Recognition of a Methanobrevibacter hydrolase by a nanobody

A β-strand at a protein surface poses a mixed chemical problem. Its backbone offers hydrogen bonds only to a well-aligned partner, while its nonpolar side chains lie beside charged ones that are costly to take out of water. The site studied here, on an alpha/beta fold hydrolase from Methanobrevibacter, combined such a strand with neighbouring loops and the end of a helix. All structures and changes in binding described below were predicted by computation, not measured.

Target: MKLNYVVEGKGEPLIFLHGLSDDLRYWEVLTSTLKKKYQVIRIDLRGHGESELGDDEITIDTYADDLKDLLDDLKIDAGNLIGFSLGGRCCNGFCNQISELCIFDCIDVNFCEMR

Starting nanobody: QVQLVESGGGPVEAGGSLRLSCAASGRTDGDYIMAWFRQAPGKEREFLSVLLSGNDYTSIADSVKGRFTMSRDPAKITVYLQMNGLKPEDTAVYYCAADAVIRVTGGRQEVSGDDWGQGTQVTVSS

Computed backbone of the complex, before any changes:
């Protein structure tokens, strides 16, 4: 199962996770400037946009596993996860899974300064 | 603006090897995304390989996987395309592109680039 995503720009990775009923286009305006300084990765969460729903039971852990597989495929082992609504829950779930090696900053845009 | 110069093309016998180079100027430092494409006579431009310098991620098109390898010079903004086991079908003008965008849809990767070099001719004889 592979998620839909777009990679643009260069520099420190910023990975964007949209909310329920949205897709990676949610971030287009914000990232159009950020890609001049950062490596921007926008993703369609499972069952959204062009990403398939799949056969797995859908939980926050499922979204976190999908994200881990994507980041491993792109060889991204550190960076910033920016999530809105559902996306914020997904990035927090991911960061909880890897807490022993917490090498990602998780930013939930609904609650600025969470770290 | 990035200025791109491809080099290293030329005539080669089937089964032979070539290493193409693409040097970028107008960029002072930092990471980059660069890609190789080719265009054979009468055909559309074909994606070959993309490299993200920041994480050393590379992706190679299935049509040339196992024969072509993309790499970079760690000291300067230069990427390479190592081409082995060349066939007459590999005859084309080879281009590099800067600021490539990677899009994956339905498990299928598409790479686009608008800033092309002038290209370097590769001609494979039988």
């Amino acid at each position: 199962m592979k998620l839909n995503y777009v990679v643009e720009g260069k520099g420190e990775p910023l990975i964007f996770l949209h909310g329920l009923s949205d897709d990676l286009r949610y971030w287009e305006v914000l990232t159009s400037t950020l890609k001049k300084k950062y490596q921007v990765i926008r993703i369609d969460l499972r069952g959204h946009g062009e990403s398939e729903l799949g056969d797995d039971e859908i939980t926050i852990d499922t979204y976190a596993d999908d994200l881990k597989d994507l980041l491993d495929d792109l060889k991204i082992d550190a960076g910033n996860l920016i999530g809105f609504s559902l996306g914020g829950r997904c990035c927090n779930g991911f960061c909880n899974q890897i807490s022993e090696l917490c090498i990602f900053d998780c930013i939930d845009v609904n609650f600025c300064e969470m770290r | 603006q990035v200025q791109l110069v491809e080099s290293g093309g030329g005539p080669v016998e089937a089964g032979g090897s070539l290493r193409l180079s693409c040097a970028a100027s107008g960029r002072t430092d930092g990471d980059y995304i660069m890609a190789w494409f080719r265009q054979a006579p009468g055909k559309e431009r074909e994606f070959l390989s993309v490299l993200l310098s920041g994480n050393d991620y590379t992706s190679i098109a299935d049509s040339v996987k196992g024969r072509f390898t993309m790499s970079r010079d760690p000291a300067k903004i230069t990427v390479y395309l190592q081409m082995n086991g060349l066939k007459p079908e590999d005859t084309a003008v080879y281009y590099c592109a800067a600021d490539a965008v990677i899009r994956v849809t339905g498990g299928r990767q598409e790479v686009s680039g608008d800033d092309w070099g002038q290209g370097t001719q590769v001609t494979v004889s039988s």

Residues are numbered sequentially along each chain, not by an antibody scheme, and belong to the nanobody unless assigned to the target. Each mutant was made from, and compared with, the best design so far, called the incumbent.

Mutant 1. I102R altered CDR3 where the backbone of Ile102 was hydrogen-bonded to that of target Val7. With this change in the sequence, predicted affinity was far lower. No reliable complex emerged, perhaps because a charged side chain suited the nonpolar surroundings of that valine poorly.

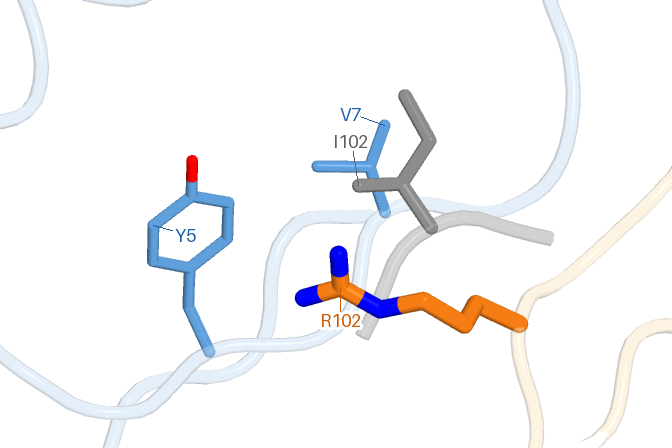
I102R on the incumbent's pose near target Tyr5 and Val7, with the old side chain gray, the new one orange and target residues blue. These views use one predicted model apiece and draw its polar contacts as dashes; the description keeps to bonds found in a majority of the models.

Mutant 2. A100R/I102V changed the same isoleucine along with Ala100, which grazed target Val7. The pair likely made the nanobody a much looser binder. Its placement became uncertain, and the added charge at 100 could not be separated from the lost bulk at 102.

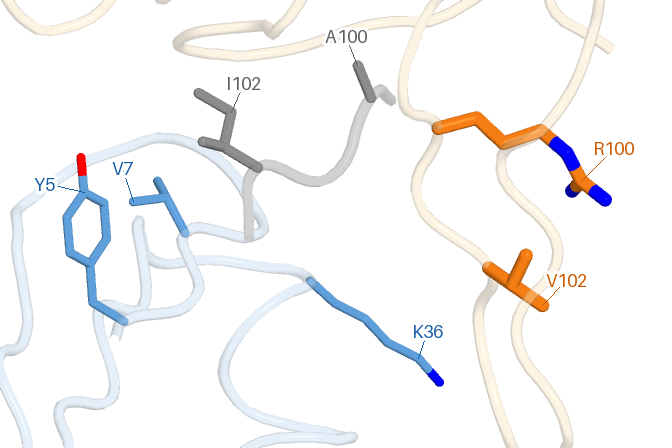
A100R/I102V on the incumbent's pose, with target Tyr5, Val7 and Lys36.

Mutant 3. V101I/T105S replaced CDR3 residues resting on target Glu8 and Glu50, respectively. When these changes were introduced, modelled binding weakened greatly. Although both were conservative, no dependable pose remained, and the contacts did not explain why.

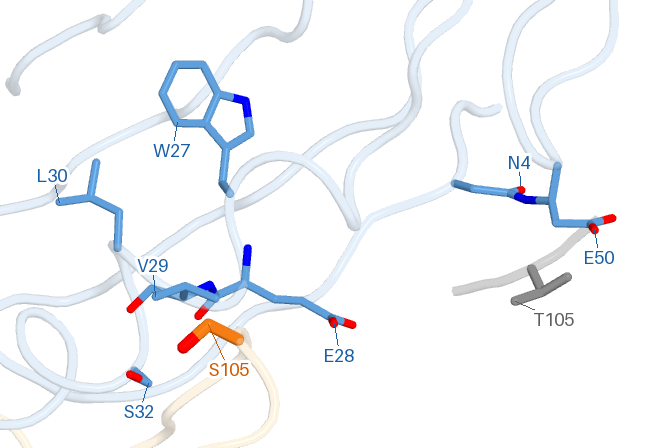
T105S on the incumbent's pose, with target residues including Asn4 and Glu50.

Mutant 4. Y57W enlarged a CDR2 ring that lay against target Asp73 and Leu74 at the helix end. Predicted affinity was about the same, and tyrosine stayed. Tryptophan hydrogen-bonded to the backbone of target Asp73 and covered target Leu74 and Lys75, but Asn55 lost its packing on that lysine, suggesting an even trade.

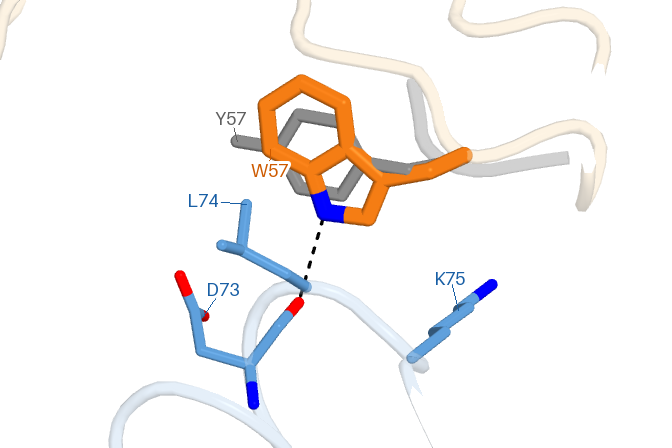
Y57W with target Asp73, Leu74 and Lys75.

Mutant 5. A100V added two methyl groups to the alanine that grazed target Val7. This likely made a tighter binder, which became the incumbent. Valine made no lasting target contact, and Ile33 lost its packing on target Glu8, so the interface offered no explanation. A β-branched residue may have steadied CDR3.

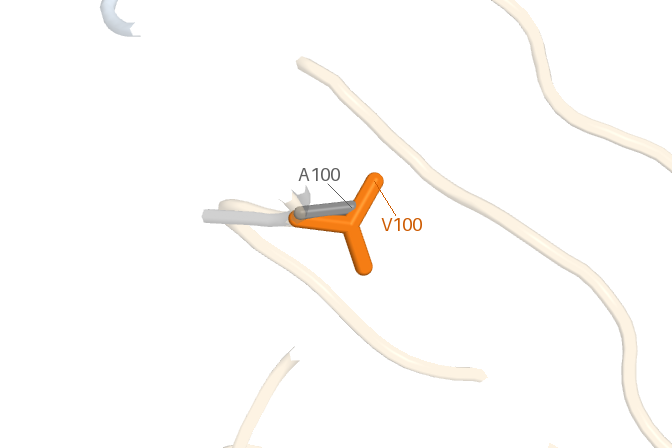
A100V, with no target residue near enough to be drawn.

Mutant 6. D31I removed an acidic CDR1 side chain that brushed target Lys10 and Gly11. Binding was predicted to weaken sharply. The nanobody had no well-defined position, a larger effect than such faint contacts could explain.

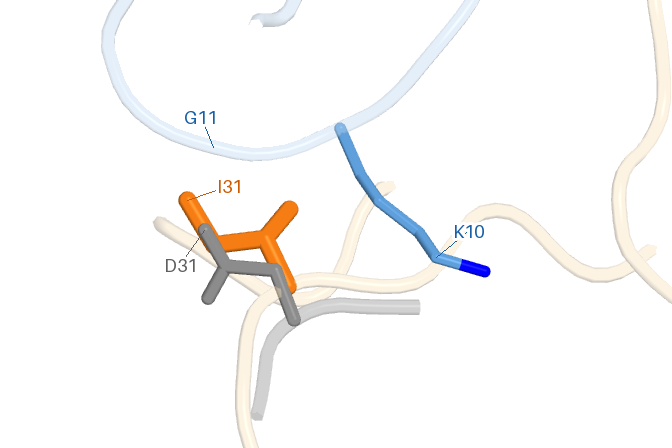
D31I on the incumbent's pose, with target Lys10 and Gly11.

Mutant 7. G30S/Y32G changed CDR1 at Gly30, which had no steady partner, and Tyr32, which skimmed target Lys10. Predicted affinity rose, and both changes were kept. Ser30 and Gly32 touched the target's Lys10 loop only lightly, but Ile33 now packed on target Val7 and Glu8, and Leu52 on target Leu74. The Asn55 hydrogen bond to target Gln39 and a salt bridge from Asp99 to target Lys10 were lost. Together the changes may have let the loops settle for better nonpolar contact.

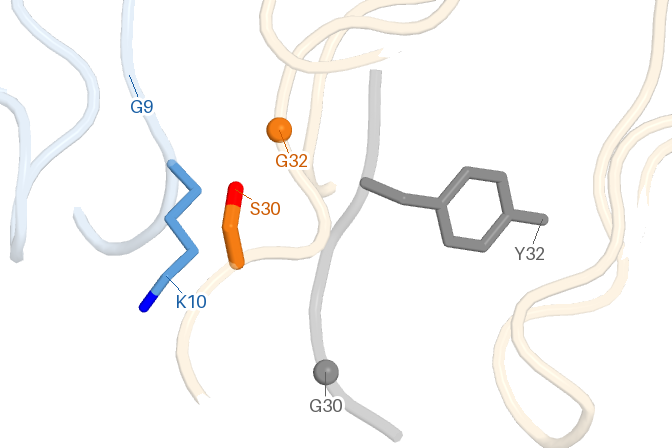
G30S/Y32G with target Gly9 and Lys10.

Mutant 8. I102Y put a ring on the residue paired with the backbone of target Val7. The mutant was likely neither tighter nor looser and was set aside. Tyrosine kept that bond and packed on the valine, while Asn55 regained target Gln39. Apparently offsetting this, Leu52 left target Leu74, and Ser53 left target Lys10 and Gln39.

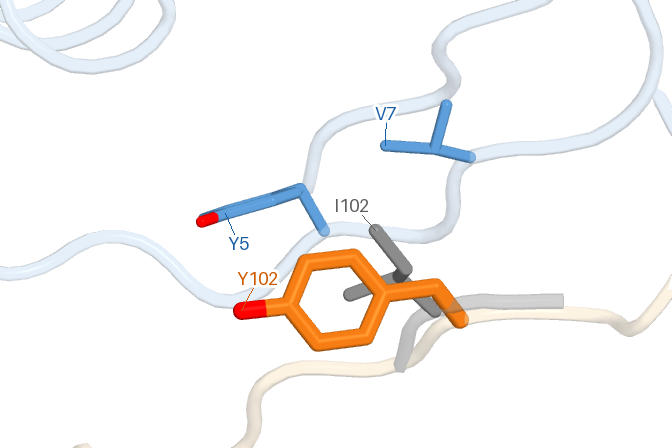
I102Y with target Tyr5 and Val7.

Mutant 9. G54D placed a carboxylate in CDR2, where glycine had no regular contact. Modelled binding weakened. Asp54 packed on target Lys10 and Gly11 and hydrogen-bonded to the latter's backbone, but the same Leu52 and Ser53 contacts disappeared. The new interactions seemingly failed to repay those displaced.

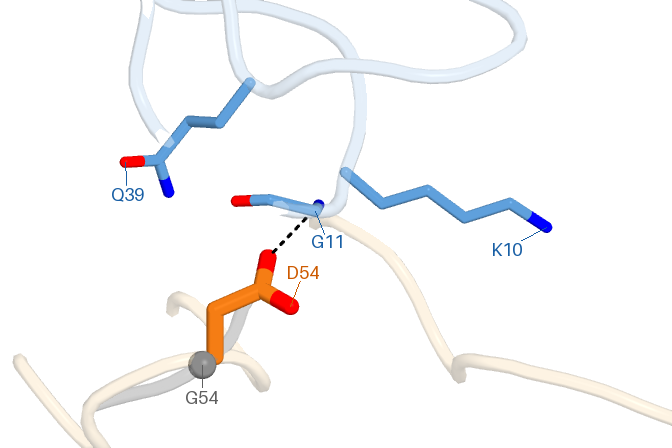
G54D with target Lys10, Gly11 and Gln39.

Mutant 10. I33L/L52N/G54D/I102Y combined the previous two changes with replacements of Ile33, which lay on target Val7 and Glu8, and Leu52, on target Val7 and Leu74. Predicted affinity was higher, and all four were carried forward. Leu33 packed on target Val7, and Tyr102 on target Tyr5 and Val7. Asn52 and Asp54 both hydrogen-bonded to target Gln39, with Asp54 also engaging target Lys10 and Gly11. Ser53 lost its contacts, while Ser30 gained a backbone hydrogen bond to target Lys10. Since neither G54D nor I102Y had helped alone, the benefit may have depended on the reshaped surroundings, but no single change could be credited.

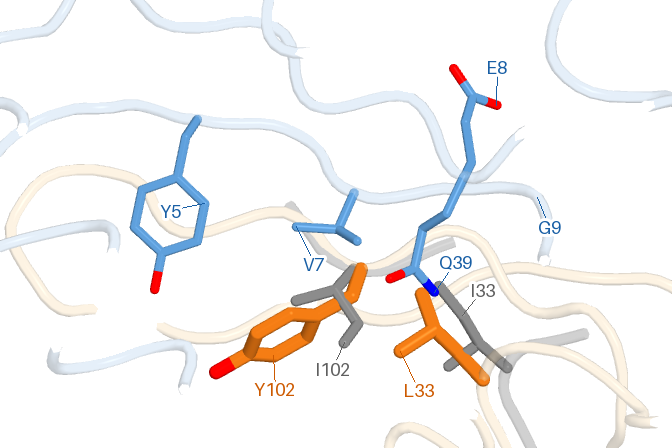
I33L/I102Y with target Tyr5, Val7, Glu8, Gly9 and Gln39.

Mutant 11. N52S/V100Y/R103I/V104M changed the asparagine bonded to target Gln39 and three CDR3 residues. Val100 grazed target Val7 and Glu8, Arg103 lay on target Val6 near the like charge of target Arg42, and Val104 paired with the backbone of target Tyr5 and packed against it. The result was likely a far looser binder, without a credible pose. Any relief of charge repulsion may have been outweighed by disturbance of the strand pairing.

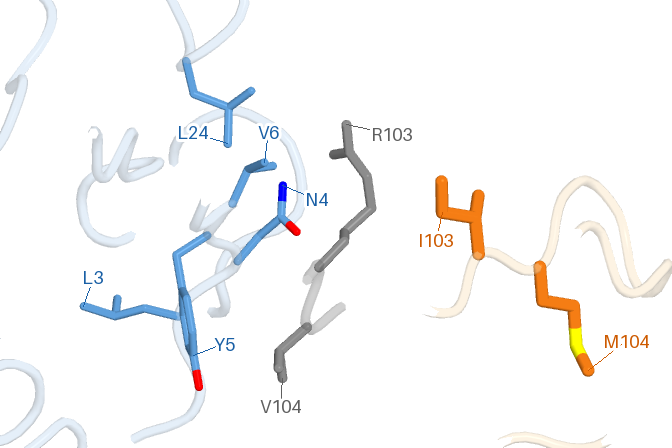
R103I/V104M on the incumbent's pose, with target Leu3, Asn4, Tyr5, Val6 and Leu24.

Mutant 12. G32L/G107V added side chains to glycines that lightly met the target, the first at Gly9 and Lys10, the second at Lys2. Binding was predicted to weaken greatly. No settled complex formed, possibly because one or both positions needed glycine's small size or flexibility in this design.

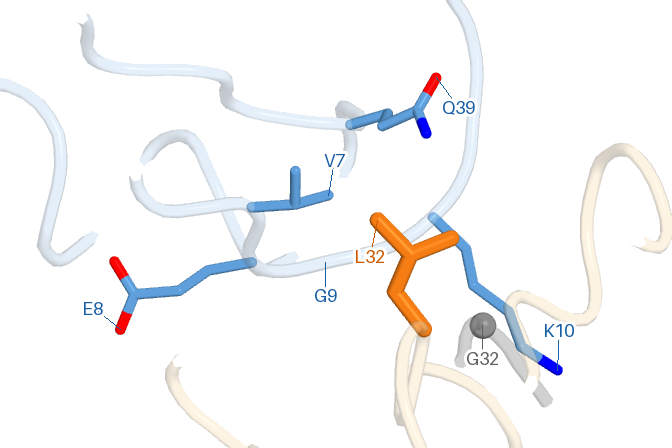
G32L with target Val7 through Lys10 and Gln39.

Mutant 13. S30G/G32Y/R103I/T105H restored the original CDR1 residues beside target Lys10, removed Arg103 from target Val6, and replaced Thr105, which hydrogen-bonded to target Asn4 and rested on target Glu50. Predicted affinity fell steeply, and the pose was unresolved. Gly30 and Tyr32 had supported a complex earlier, casting suspicion on the CDR3 changes, although the background now differed.

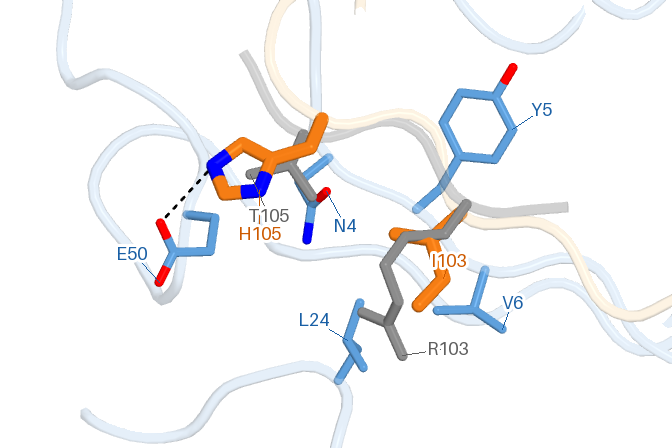
R103I/T105H with target Asn4, Tyr5, Val6, Leu24 and Glu50.

Mutant 14. S30Y/D99E/T105N/G106F replaced the serine bonded to target Lys10, the now unengaged Asp99, the threonine at target Asn4 and Glu50, and a glycine skimming target Lys2. These changes likely gave a much looser binder. No trustworthy placement was found; two new rings at formerly small positions may have crowded the loops.

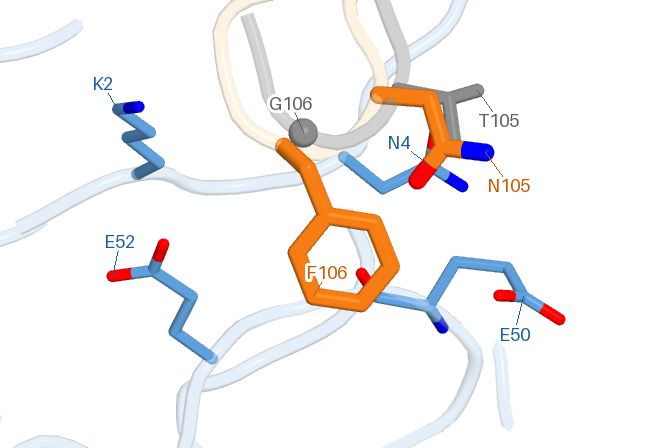
T105N/G106F with target Lys2, Asn4, Glu50 and Glu52.

Mutant 15. N55Y/D99Y/V101R/V104M changed Asp99, the valines on target Glu8 and Tyr5, and Asn55, which hydrogen-bonded to the backbone of target Leu74 and Lys75. Modelled binding became far weaker, with no convincing pose. Arginine might have complemented the glutamate, but enlarging residues in CDR2 and CDR3 together plausibly spoiled the fit.

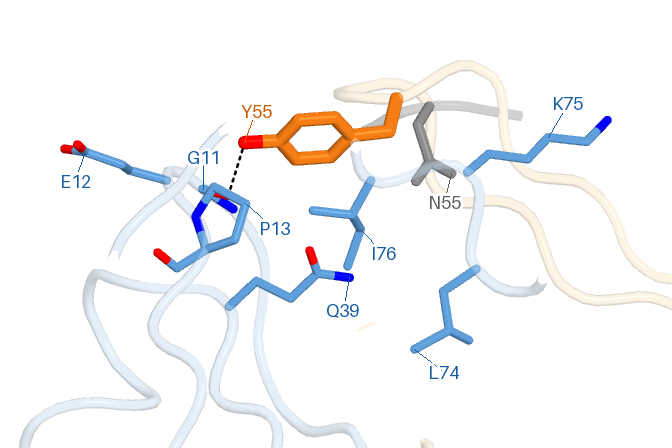
N55Y with target residues including Gln39, Leu74, Lys75 and Ile76.

Mutant 16. D31I/V101T replaced Asp31, by now without a steady contact, and the valine packed on target Glu8. Predicted affinity was essentially unchanged, and the incumbent stood. Threonine, similar to valine in shape, kept the packing and added a hydrogen bond to the glutamate. Ile31 brushed target Lys10, while Ser30 lost its bond to that lysine and Arg27 moved away from its like charge. The contrast with mutant 6 suggested that the cost of D31I depended on context.

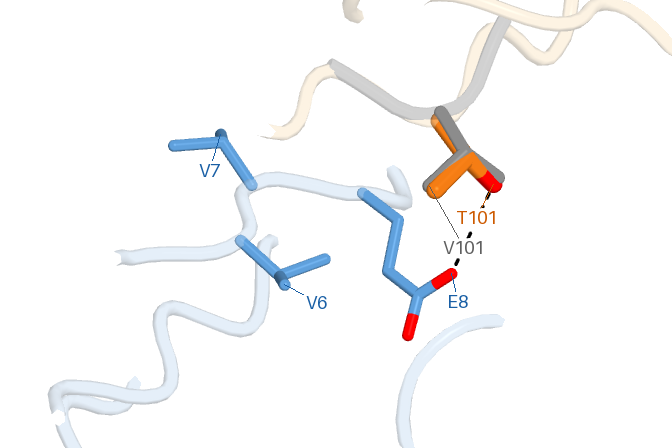
V101T with target Val6, Val7 and Glu8.

Mutant 17. S30D/G32R/V101Y/T105D put charges at the two CDR1 positions beside target Lys10, a ring in place of the valine on target Glu8, and an acid in place of the threonine on target Glu50. The mutant was likely a far looser binder and could not be placed reliably. Arg32 near the lysine and Asp105 near Glu50 of the target could each have caused repulsion.

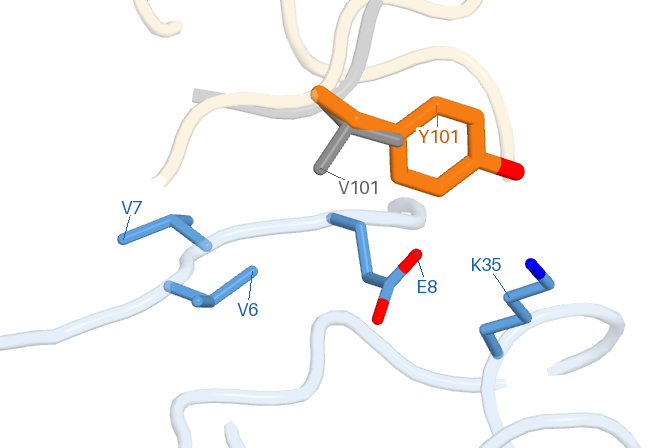
V101Y on the incumbent's pose, with target Val6, Val7, Glu8 and Lys35.

Mutant 18. N52D exchanged the amide bonded to target Gln39 for a carboxylate. Binding was predicted to weaken greatly. Asp52 kept the hydrogen bond, but Asp54 lost its hold on target Lys10 and Gln39, and Arg27 no longer lay near that lysine. Repulsion between the neighbouring aspartates was a plausible cause.

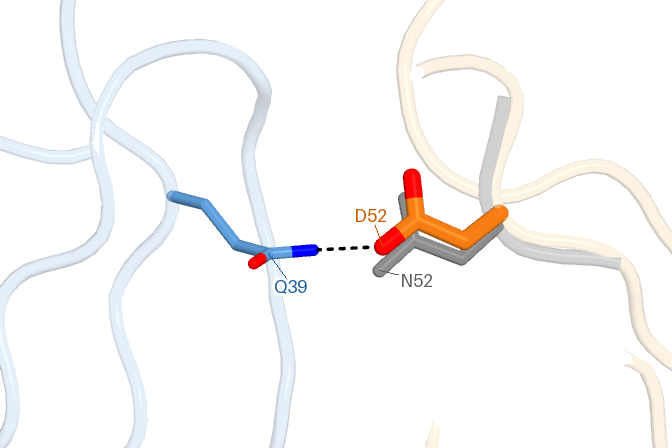
N52D with target Gln39.

The best design was mutant 10, carrying G30S/Y32G/I33L/L52N/G54D/A100V/I102Y. It had a confidently modelled interface and was predicted to bind far better than the starting nanobody.

Final nanobody: QVQLVESGGGPVEAGGSLRLSCAASGRTDSDGLMAWFRQAPGKEREFLSVLNSDNDYTSIADSVKGRFTMSRDPAKITVYLQMNGLKPEDTAVYYCAADVVYRVTGGRQEVSGDDWGQGTQVTVSS

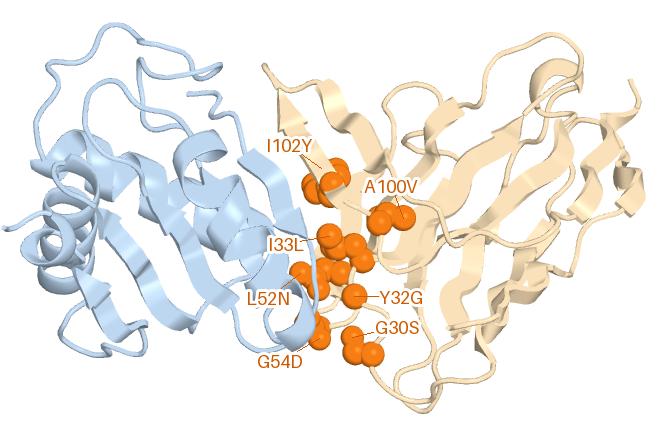
The whole final complex, with the target pale blue, the nanobody pale orange and side chains differing from the start as orange spheres.

The predictions favored a CDR3 whose backbone paired with target Val7 and Tyr5 through positions 102 and 104. Around this pairing they favored nonpolar or aromatic packing from Leu33, Tyr102 and Val104, valine at 100, and a compact valine or threonine at 101 against target Glu8. Arg103 on target Val6 and Thr105 at target Asn4 and Glu50 were retained, though neither was tested alone.

The target's Lys10 loop and Gln39 were best met by small Ser30 and Gly32 and by a neutral amide at 52 paired with aspartate at 54. At the helix end, the models supported Asn55 for backbone hydrogen bonds and an aromatic ring at 57. They disfavored arginine at 102, a second acid at 52, Asp54 without its accompanying changes, and combinations that added bulk or charge at several loop positions at once.